Side-chain changes in an antibody Fv against Bauldia acyl carrier protein

The serine of the DSL motif, where acyl carrier proteins carry their phosphopantetheine arm, was the landmark of this site. The target was the acyl carrier protein from Bauldia, and the binder was an antibody Fv. All structures and binding effects here were predicted by computation, not measured in experiments.

Target: MDTLGRVQKIIAEQLERPSDDVRPETRLENLGDSLDLIEVVYALEVEFKVDVPLNSKAPGESLDTVQDVARIIDRLVAEREAA

Starting design: VH: QVQLQESGPGLVKPSETLSLTCTVSGGSVSSSNDNWGWIRQPPGKGLEWIGSINHSGKTHYNPSLKSRVTISVDTSKNQFSLKMNSMTAADTAVYYCARHAPGDGGSTRKALAPPFDYWGQGTLVTVSS VL: QSALTQPPSVSGAPGQRVAISCTGSSANPRRNFFVHWYQQLPRTAPKLLIYGNDKRPSGVPDRFSGSQSGTSASLVITGLQPEDEADYFCQSLDLILVSPVFGTGTKVTVL

Here is the predicted structure of the unmutated complex.
Amino acid sequence: MDTLGRVQKIIAEQLERPSDDVRPETRLENLGDSLDLIEVVYALEVEFKVDVPLNSKAPGESLDTVQDVARIIDRLVAEREAA
Amino acid sequence: QVQLQESGPGLVKPSETLSLTCTVSGGSVSSSNDNWGWIRQPPGKGLEWIGSINHSGKTHYNPSLKSRVTISVDTSKNQFSLKMNSMTAADTAVYYCARHAPGDGGSTRKALAPPFDYWGQGTLVTVSS
Amino acid sequence: QSALTQPPSVSGAPGQRVAISCTGSSANPRRNFFVHWYQQLPRTAPKLLIYGNDKRPSGVPDRFSGSQSGTSASLVITGLQPEDEADYFCQSLDLILVSPVFGTGTKVTVL
């Protein structure tokens, strides 16, 4: 299962949403409020063994959709492996 | 500009239930990006988050208080409310309502750990026999 | 649920610089330490002073600045003025409890 599929699964499980609700294009604001999304962040940190910075993103990154989350996770994993 | 105002009794007897209401003006409790929160401050002491509610009625509670706290929203009155059961002298505090701020509203950044950007003036609740 | 640790008080003369630390209890300095600061003037509600570690809302003078490093954050007031005498609280988020947590508070006294 690729990063996107793993992210989709975690979001669906944490927010108790059907898998069909959590698509790559689904906007995060439609899945939960800020505190709901913090639960998701912690679960992603555990799954991917990364630290997700809440106060920053790389220049040019979007954080609007499930796909955007997966792209950020891919970057963080790549940075961890290059260190 | 968003304004918040607490209302409710200033005196509660031990073991009884506190009931407070926060009236929002210049903004809407129906906003899908905001949480609306309750925070308390014992006299001369620090701040403690009690819980929050969003437009759909979903709540988040401080785990140490969860068993005796209920927060609700009334969108028709643009209000949200706090009930706290089994009050004791340790619950004497100034109670604030506050907006747990929205993200930027655009597509470039969403704040995952927002501040409390607007606060009510607070209301002192004393628990005394 | 852990409070964030702040010094109980700091003081300075008008025009001086004071700094307030805000320290998390996490052993991992890379964790999601993201801090807001509030000013509470005597007998008033807290007011948002700094958000997102280092950003000032409109109307907050630039003599207030914030920073973060590791599990510690700092609020700095330069050009200290008598009206800055207040309590200051940091606030972050405990990711495990999914709970806003406030610092213990710091009283700033202007001598």
């Amino acid at each position: 299962m690729d990063t996107l599929g793993r992210v989709q699964k975690i979001i669906a499980e944490q927010l108790e949403r059907p898998s069909d609700d959590v698509r790559p294009e689904t906007r995060l604001e439609n899945l939960g409020d800020s505190l709901d999304l913090i639960e998701v962040v912690y679960a992603l940190e555990v799954e991917f063994k990364v630290d997700v910075p809440l106060n920053s993103k790389a220049p040019g990154e979007s954080l609007d959709t499930v796909q955007d989350v997966a792209r950020i996770i891919d970057r963080l994993v790549a940075e961890r492996e290059a260190a | 500009q968003v304004q918040l105002q607490e209302s409710g009794p200033g005196l509660v007897k031990p073991s009884e239930t506190l009931s407070l209401t926060c009236t929002v003006s210049g903004g809407s409790v129906s906003s899908s990006n905001d949480n609306w929160g309750w925070i308390r401050q014992p006299p001369g002491k620090g701040l403690e988050w009690i819980g929050s509610i969003n437009h759909s009625g979903k709540t988040h509670y401080n785990p140490s208080l969860k068993s005796r706290v209920t927060i609700s929203v009334d969108t028709s009155k643009n209000q949200f409310s706090l009930k706290m059961n089994s009050m004791t002298a340790a619950d004497t505090a100034v109670y604030y309502c506050a907006r747990h701020a929205p993200g930027d509203g655009g597509s470039t950044r969403k704040a995952l750990a927002p501040p409390f950007d607007y606060w009510g003036q607070g209301t002192l609740v004393t628990v005394s026999s | 649920q852990s409070a964030l640790t702040q010094p109980p008080s700091v003081s300075g003369a008008p025009g001086q610089r004071v700094a307030i630390s805000c320290t998390g209890s996490s052993a991992n300095p890379r964790r999601n330490f993201f801090v807001h600061w509030y000013q509470q003037l005597p007998r008033t509600a807290p007011k948002l002073l700094i958000y997102g570690n280092d950003k000032r809302p409109s109307g907050v003078p630039d003599r207030f600045s914030g920073s973060q490093s590791g599990t510690s954050a700092s609020l700095v007031i330069t050009g200290l003025q008598p009206e800055d005498e207040a309590d200051y609280f940091c606030q972050s988020l405990d990711l495990i409890l999914v709970s806003p947590v406030f610092g213990t508070g710091t009283k700033v006294t202007v001598l």

Binder residues carry H: or L: for the heavy or light chain, and target residues have no prefix. Numbering is sequential along each chain.

At the start, CDR-H2 met the acidic D33 and D36, while H:P114 rested on the motif serine, S34. CDR-L3 covered the hydrophobic helix face of L35, I38 and Y42, and CDR-L1 reached the loop around L54.

Round 1 tried H:H60K/H:R109E, and the modelled interface deteriorated badly. In CDR-H2, H:H60 had hydrogen-bonded to D33 and lain against L35 and D36, whereas H:R109 in CDR-H3 had no stable partner. No reliable pose emerged. Lysine may have fitted poorly in place of the ring, or the acidic target may have repelled the glutamate.

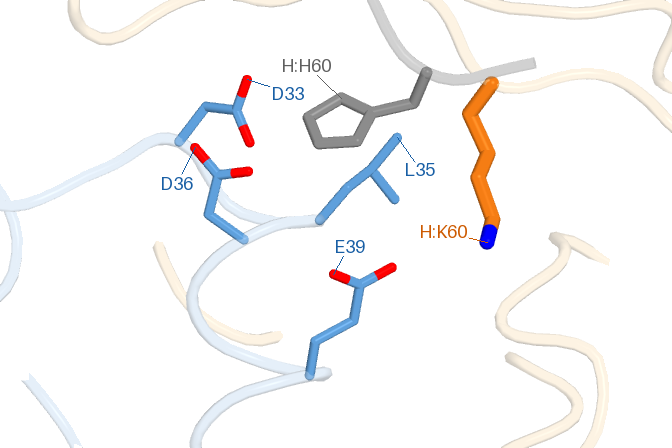
H:H60K, with the old side chain gray, the new one orange, and target D33, L35, D36 and E39 blue. These views use one predicted model apiece and draw its polar contacts as dashes; the description keeps to bonds found in a majority of the models.

In round 2, H:K110L/L:I96A gave much higher predicted affinity and became the working design. H:K110 had only grazed E29 and L63, and leucine found no lasting contact. In CDR-L3, alanine still touched Y42. Elsewhere, H:H100 left L35, while H:R109 gained packing with L54 and hydrogen bonds to the P53 and E61 backbones. The benefit may therefore have been indirect, through a repositioned CDR-H3, with neither change isolated.

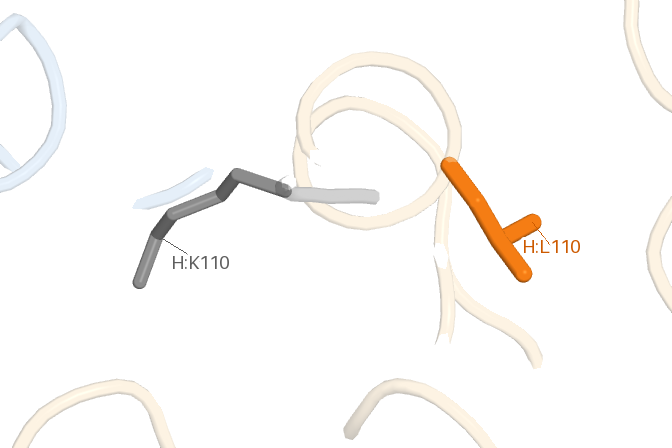
H:K110L, with the old binder laid onto the new pose and no target residue close enough to draw.

Round 3, H:H100Q/L:N32G/L:F33R, was expected to hurt greatly. Position H:100 remained marginal. In CDR-L1, glycine kept the backbone hydrogen bonds to L54 and N55 but lost P53, and arginine traded aromatic packing on L54 for glancing contacts. H:R109 also lost its bond to E61. Poorer cover of the target loop was a plausible cause.

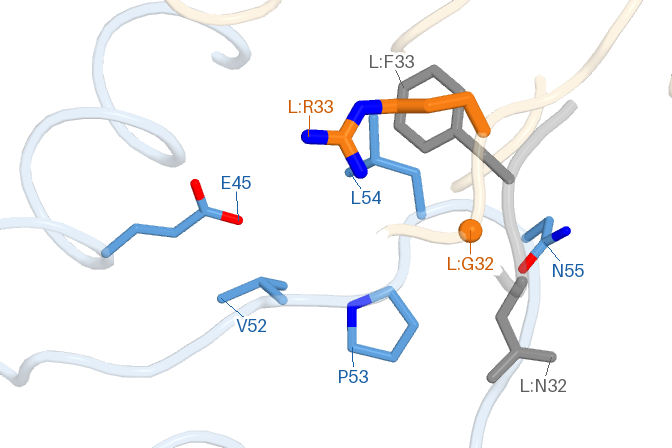
L:N32G/L:F33R beside target E45 and V52 through N55.

With H:R109N/L:N32G in round 4, predicted affinity was lower. Asparagine at H:109 still touched L54 but gave up L63 and the bonds to the P53 and E61 backbones, probably for lack of arginine's reach. Glycine again lost P53 while preserving its main-chain bonds.

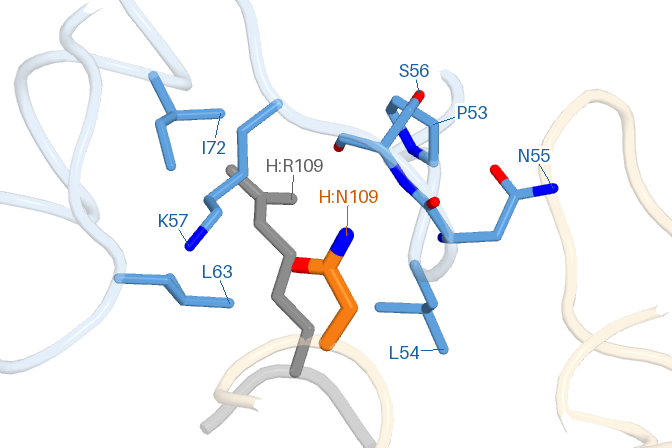
H:R109N near target P53 through K57, L63 and I72.

Round 5, L:N32G/L:V98A, left predicted affinity about the same and was not kept. Glycine still bonded to N55 through its backbone. Alanine kept E39 but released L35, and L:L95 picked up V41. Since L:N32G was tolerated here, the accompanying changes looked the likelier causes in rounds 3 and 4.

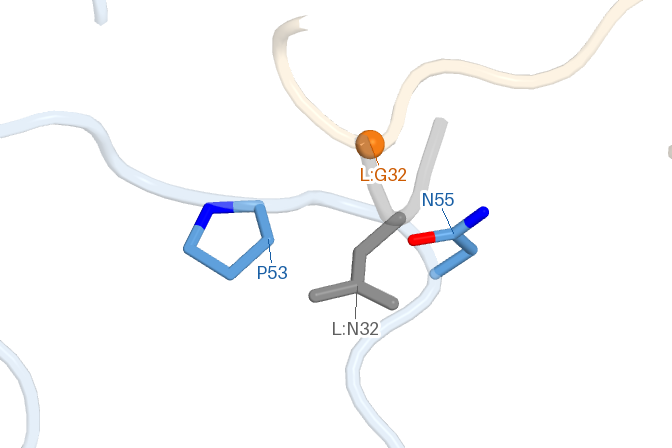
L:N32G beside target P53 and N55.

Round 6 combined H:H60Y/H:R109N/L:N32G, and the modelled interface deteriorated sharply. In the working design, H:H60 bonded to D33 and D36, and H:R109 gripped the target loop. The variant could not be placed with confidence, so crowding by the larger tyrosine, on top of losing the arginine, was only a guess.

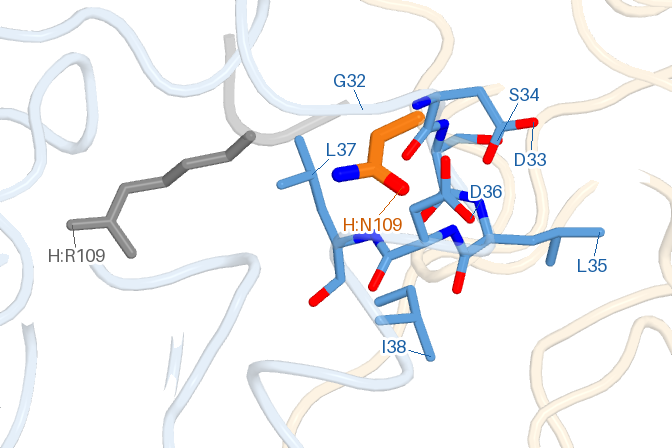
H:R109N, with the variant laid onto the earlier pose and target G32 through I38 drawn.

Predicted affinity was far lower for round 7, H:L112E/L:F33T/L:L95D. H:L112 had covered L37 and L63, L:F33 had covered L54, and L:L95 had covered I38 and Y42. Their polar replacements made faint contact at most, and the pose shifted. Carboxylates are costly to bury, which probably made them poor partners for hydrophobic patches on an already acidic protein.

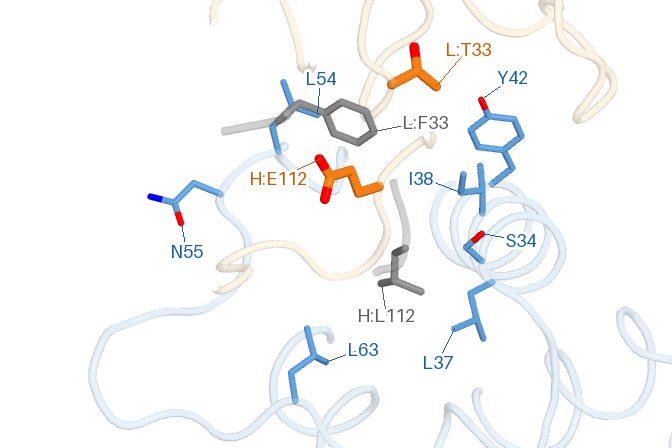
H:L112E/L:F33T among target L37, I38, L54, N55 and L63.

In round 8, H:N35V/L:L95M/L:V98E was expected to hurt severely. Valine in CDR-H1 stayed against D33, and methionine added V41 and L54 to the leucine's contacts. Glutamate, however, lost L35 and sat close to E39. The binder shifted, and H:R109 let go of P53 and L54. Repulsion between the glutamates was a likely contributor.

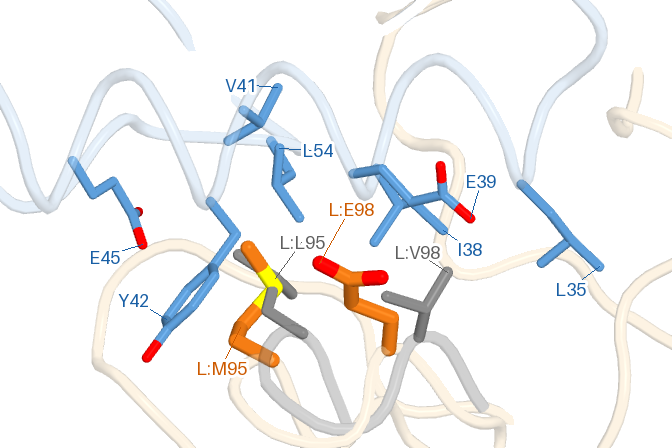
L:L95M/L:V98E facing target L35, I38, E39, V41, Y42 and L54.

Round 9 brought H:N35S/H:A113E/L:F34T and lower predicted affinity. Serine only brushed D33, and threonine lost the phenylalanine's packing against L54 and N55. The glutamate reached L54 more fully than alanine had, but H:R109 came away from P53 and L54. The smaller side chains seemed to give up more than the glutamate recovered.

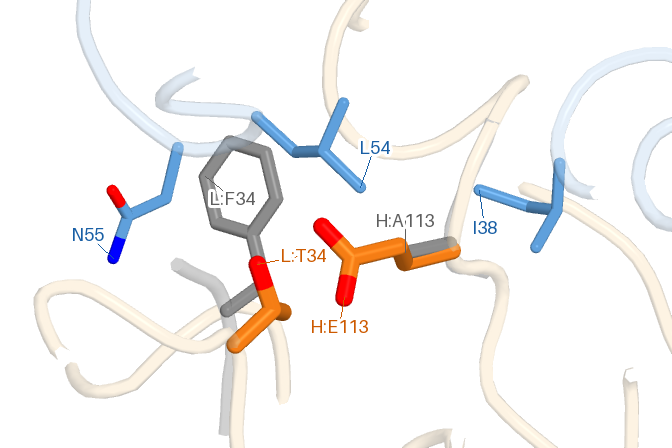
L:F34T/H:A113E near target I38, L54 and N55.

Under H:H60S/L:F34H in round 10, the modelled interface deteriorated greatly. These changes replaced both the histidine spanning D33 and D36 and the nonpolar ring over L54 and N55. No dependable pose remained to inspect, although serine was plausibly too short to do the histidine's job.

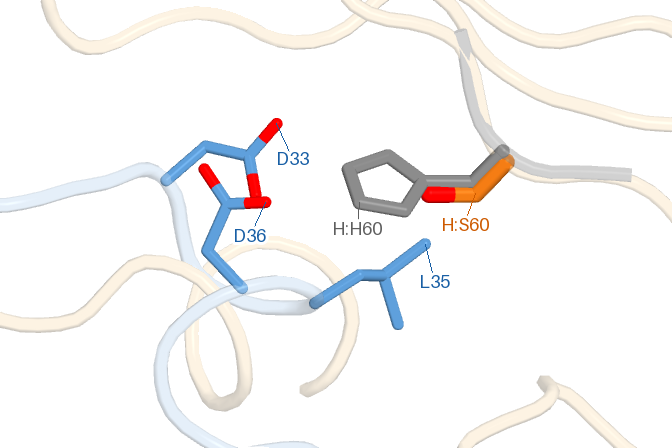
H:H60S, with the variant laid onto the earlier pose beside target D33, L35 and D36.

Round 11 tested L:F34Q/L:A96G/L:V98I, for which predicted affinity was much lower. Glutamine held N55 but lost L54, glycine lost Y42, and isoleucine exchanged L35 for I38. As the pose moved, H:R109 lost its bonds to the target backbone. Even alanine's methyl group may have helped seat CDR-L3.

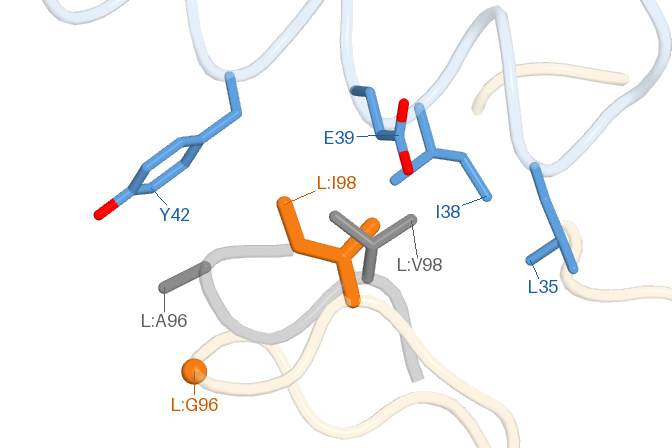
L:V98I/L:A96G opposite target L35, I38, E39 and Y42.

The round 12 pair, H:N35F/L:N32L, was expected to hurt substantially. Phenylalanine kept D33 and reached L35, but the framework residue H:W49 lost L35, perhaps displaced by the ring. Leucine at L:32 lost P53 and the backbone bonds to L54 and N55. Glycine had retained such bonding, suggesting that this position needed a backbone shape less accessible to leucine.

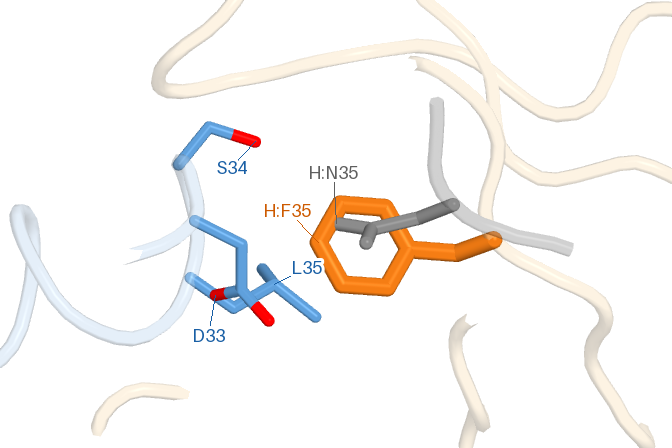
H:N35F next to target D33, S34 and L35.

Round 13 introduced H:T108M/L:L93I/L:L95I, and the modelled interface improved, making this the working design. Methionine exchanged threonine's hydrogen bond to D64 for packing against L28 and L63. Both isoleucines kept I38, and L:I95 added V41 while holding Y42. L:V98 also reached I38. Broader hydrophobic cover probably explained the gain, though no single change could be credited.

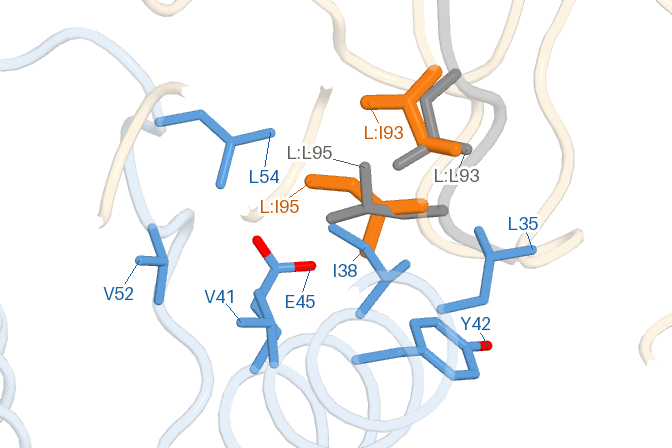
L:L95I/L:L93I facing target L35, I38, V41, Y42 and L54.

For H:N35Y/L:R31Y/L:F34A in round 14, predicted affinity was far lower. H:N35 had rested on D33 and L:F34 on L54 and N55, while L:R31 scarcely met P53. The new pose was too uncertain to explain the result, but added bulk near D33 and loss of the L:F34 ring were both suspects.

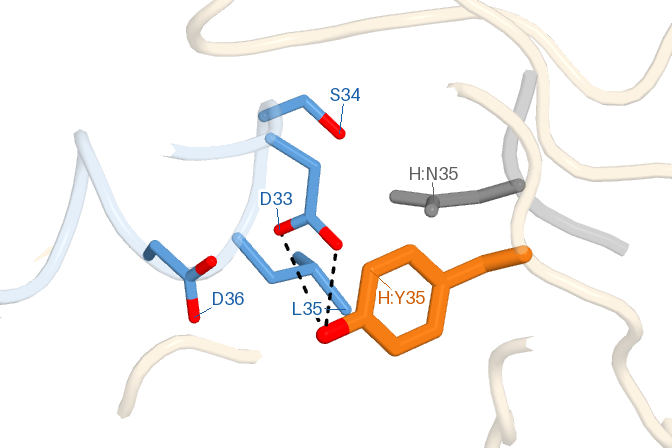
H:N35Y, with the variant laid onto the earlier pose beside target D33 through D36.

In round 15, H:L112Y/L:F33W/L:P100A made the modelled interface deteriorate severely. Tyrosine extended beyond L37 to V41, L54 and L63, tryptophan gained L54, and alanine lost the proline's faint touch on L35. Meanwhile, H:N35 and H:H60 lost contacts with D33, H:W49 left L35, and CDR-H2 engaged E39. The larger rings may have gained their packing at the expense of the grip on the DSL motif.

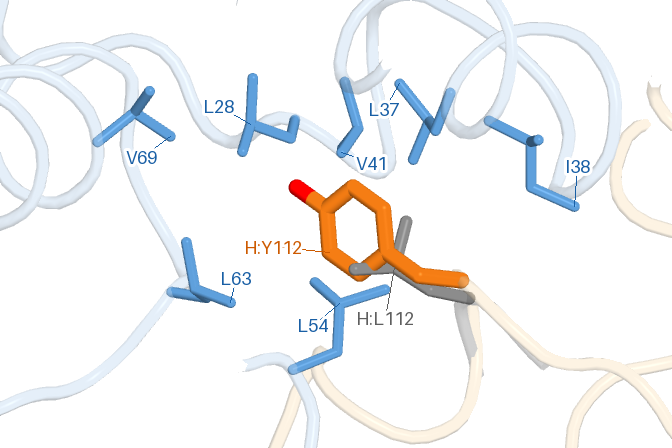
H:L112Y among target L28, L37, I38, V41, L54 and L63.

Round 16, H:P114T/L:R31K/L:N32A, was expected to hurt a great deal. H:P114 had lain against S34 and L:N32 against N55, with L:R31 peripheral. No trustworthy pose was available to show why. Removing proline may have loosened CDR-H3, and alanine may have disfavored the CDR-L1 backbone shape.

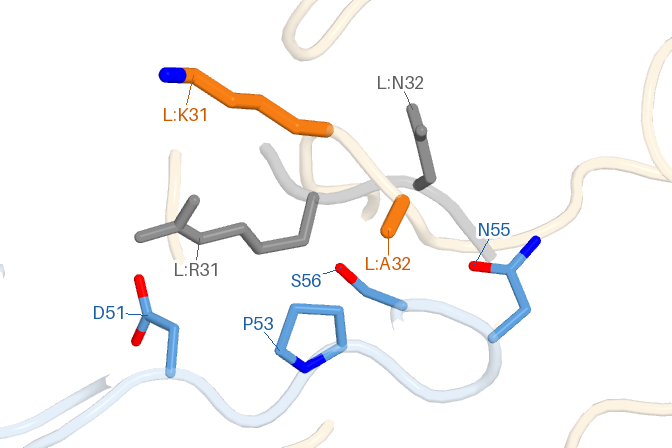
L:N32A/L:R31K with target D51, P53, N55 and S56.

The best design overall came from round 13 and carried H:T108M/H:K110L/L:L93I/L:L95I/L:I96A. Its interface was confidently modelled, and its predicted affinity was much higher than at the start.

Final design: VH: QVQLQESGPGLVKPSETLSLTCTVSGGSVSSSNDNWGWIRQPPGKGLEWIGSINHSGKTHYNPSLKSRVTISVDTSKNQFSLKMNSMTAADTAVYYCARHAPGDGGSMRLALAPPFDYWGQGTLVTVSS VL: QSALTQPPSVSGAPGQRVAISCTGSSANPRRNFFVHWYQQLPRTAPKLLIYGNDKRPSGVPDRFSGSQSGTSASLVITGLQPEDEADYFCQSIDIALVSPVFGTGTKVTVL

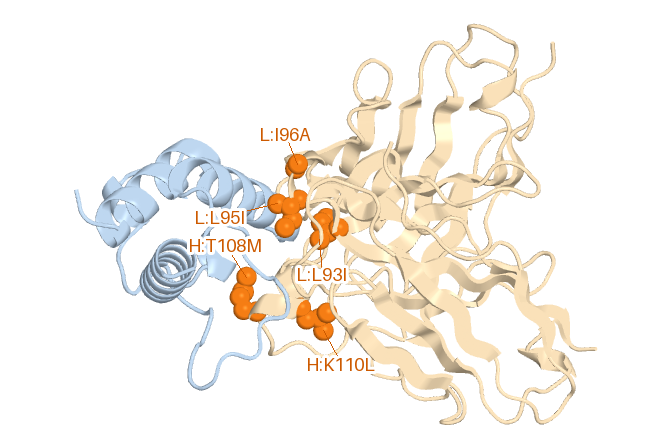
The whole final complex, with the target pale blue, the binder pale orange and side chains that differ from the start as orange spheres.

Around the DSL motif, the predictions favored polar partners for the aspartates: H:N35 and H:N54 at D33, H:K58 at D36, and H:H60 bonding to both, with H:P114 on S34 and H:W49 on L35. Along the helix, they favored aliphatic side chains at L:93, L:95, L:96 and L:98 over I38, V41 and Y42, with H:L112 on L37 and H:M108 on nearby L28 and L63. At the L54 loop, they favored a long, positive hydrogen-bond donor at H:109, phenylalanine at L:34, and asparagine or possibly glycine at L:32.

Because changes always came in groups, the warnings apply to patterns. The predictions disfavored designs that replaced H:H60 or L:F34, put carboxylates against the hydrophobic helix face or beside E39, or added large rings at H:35 or H:112. What they favored was extra hydrophobic packing that left the hydrogen bonds to D33 and the target loop in place.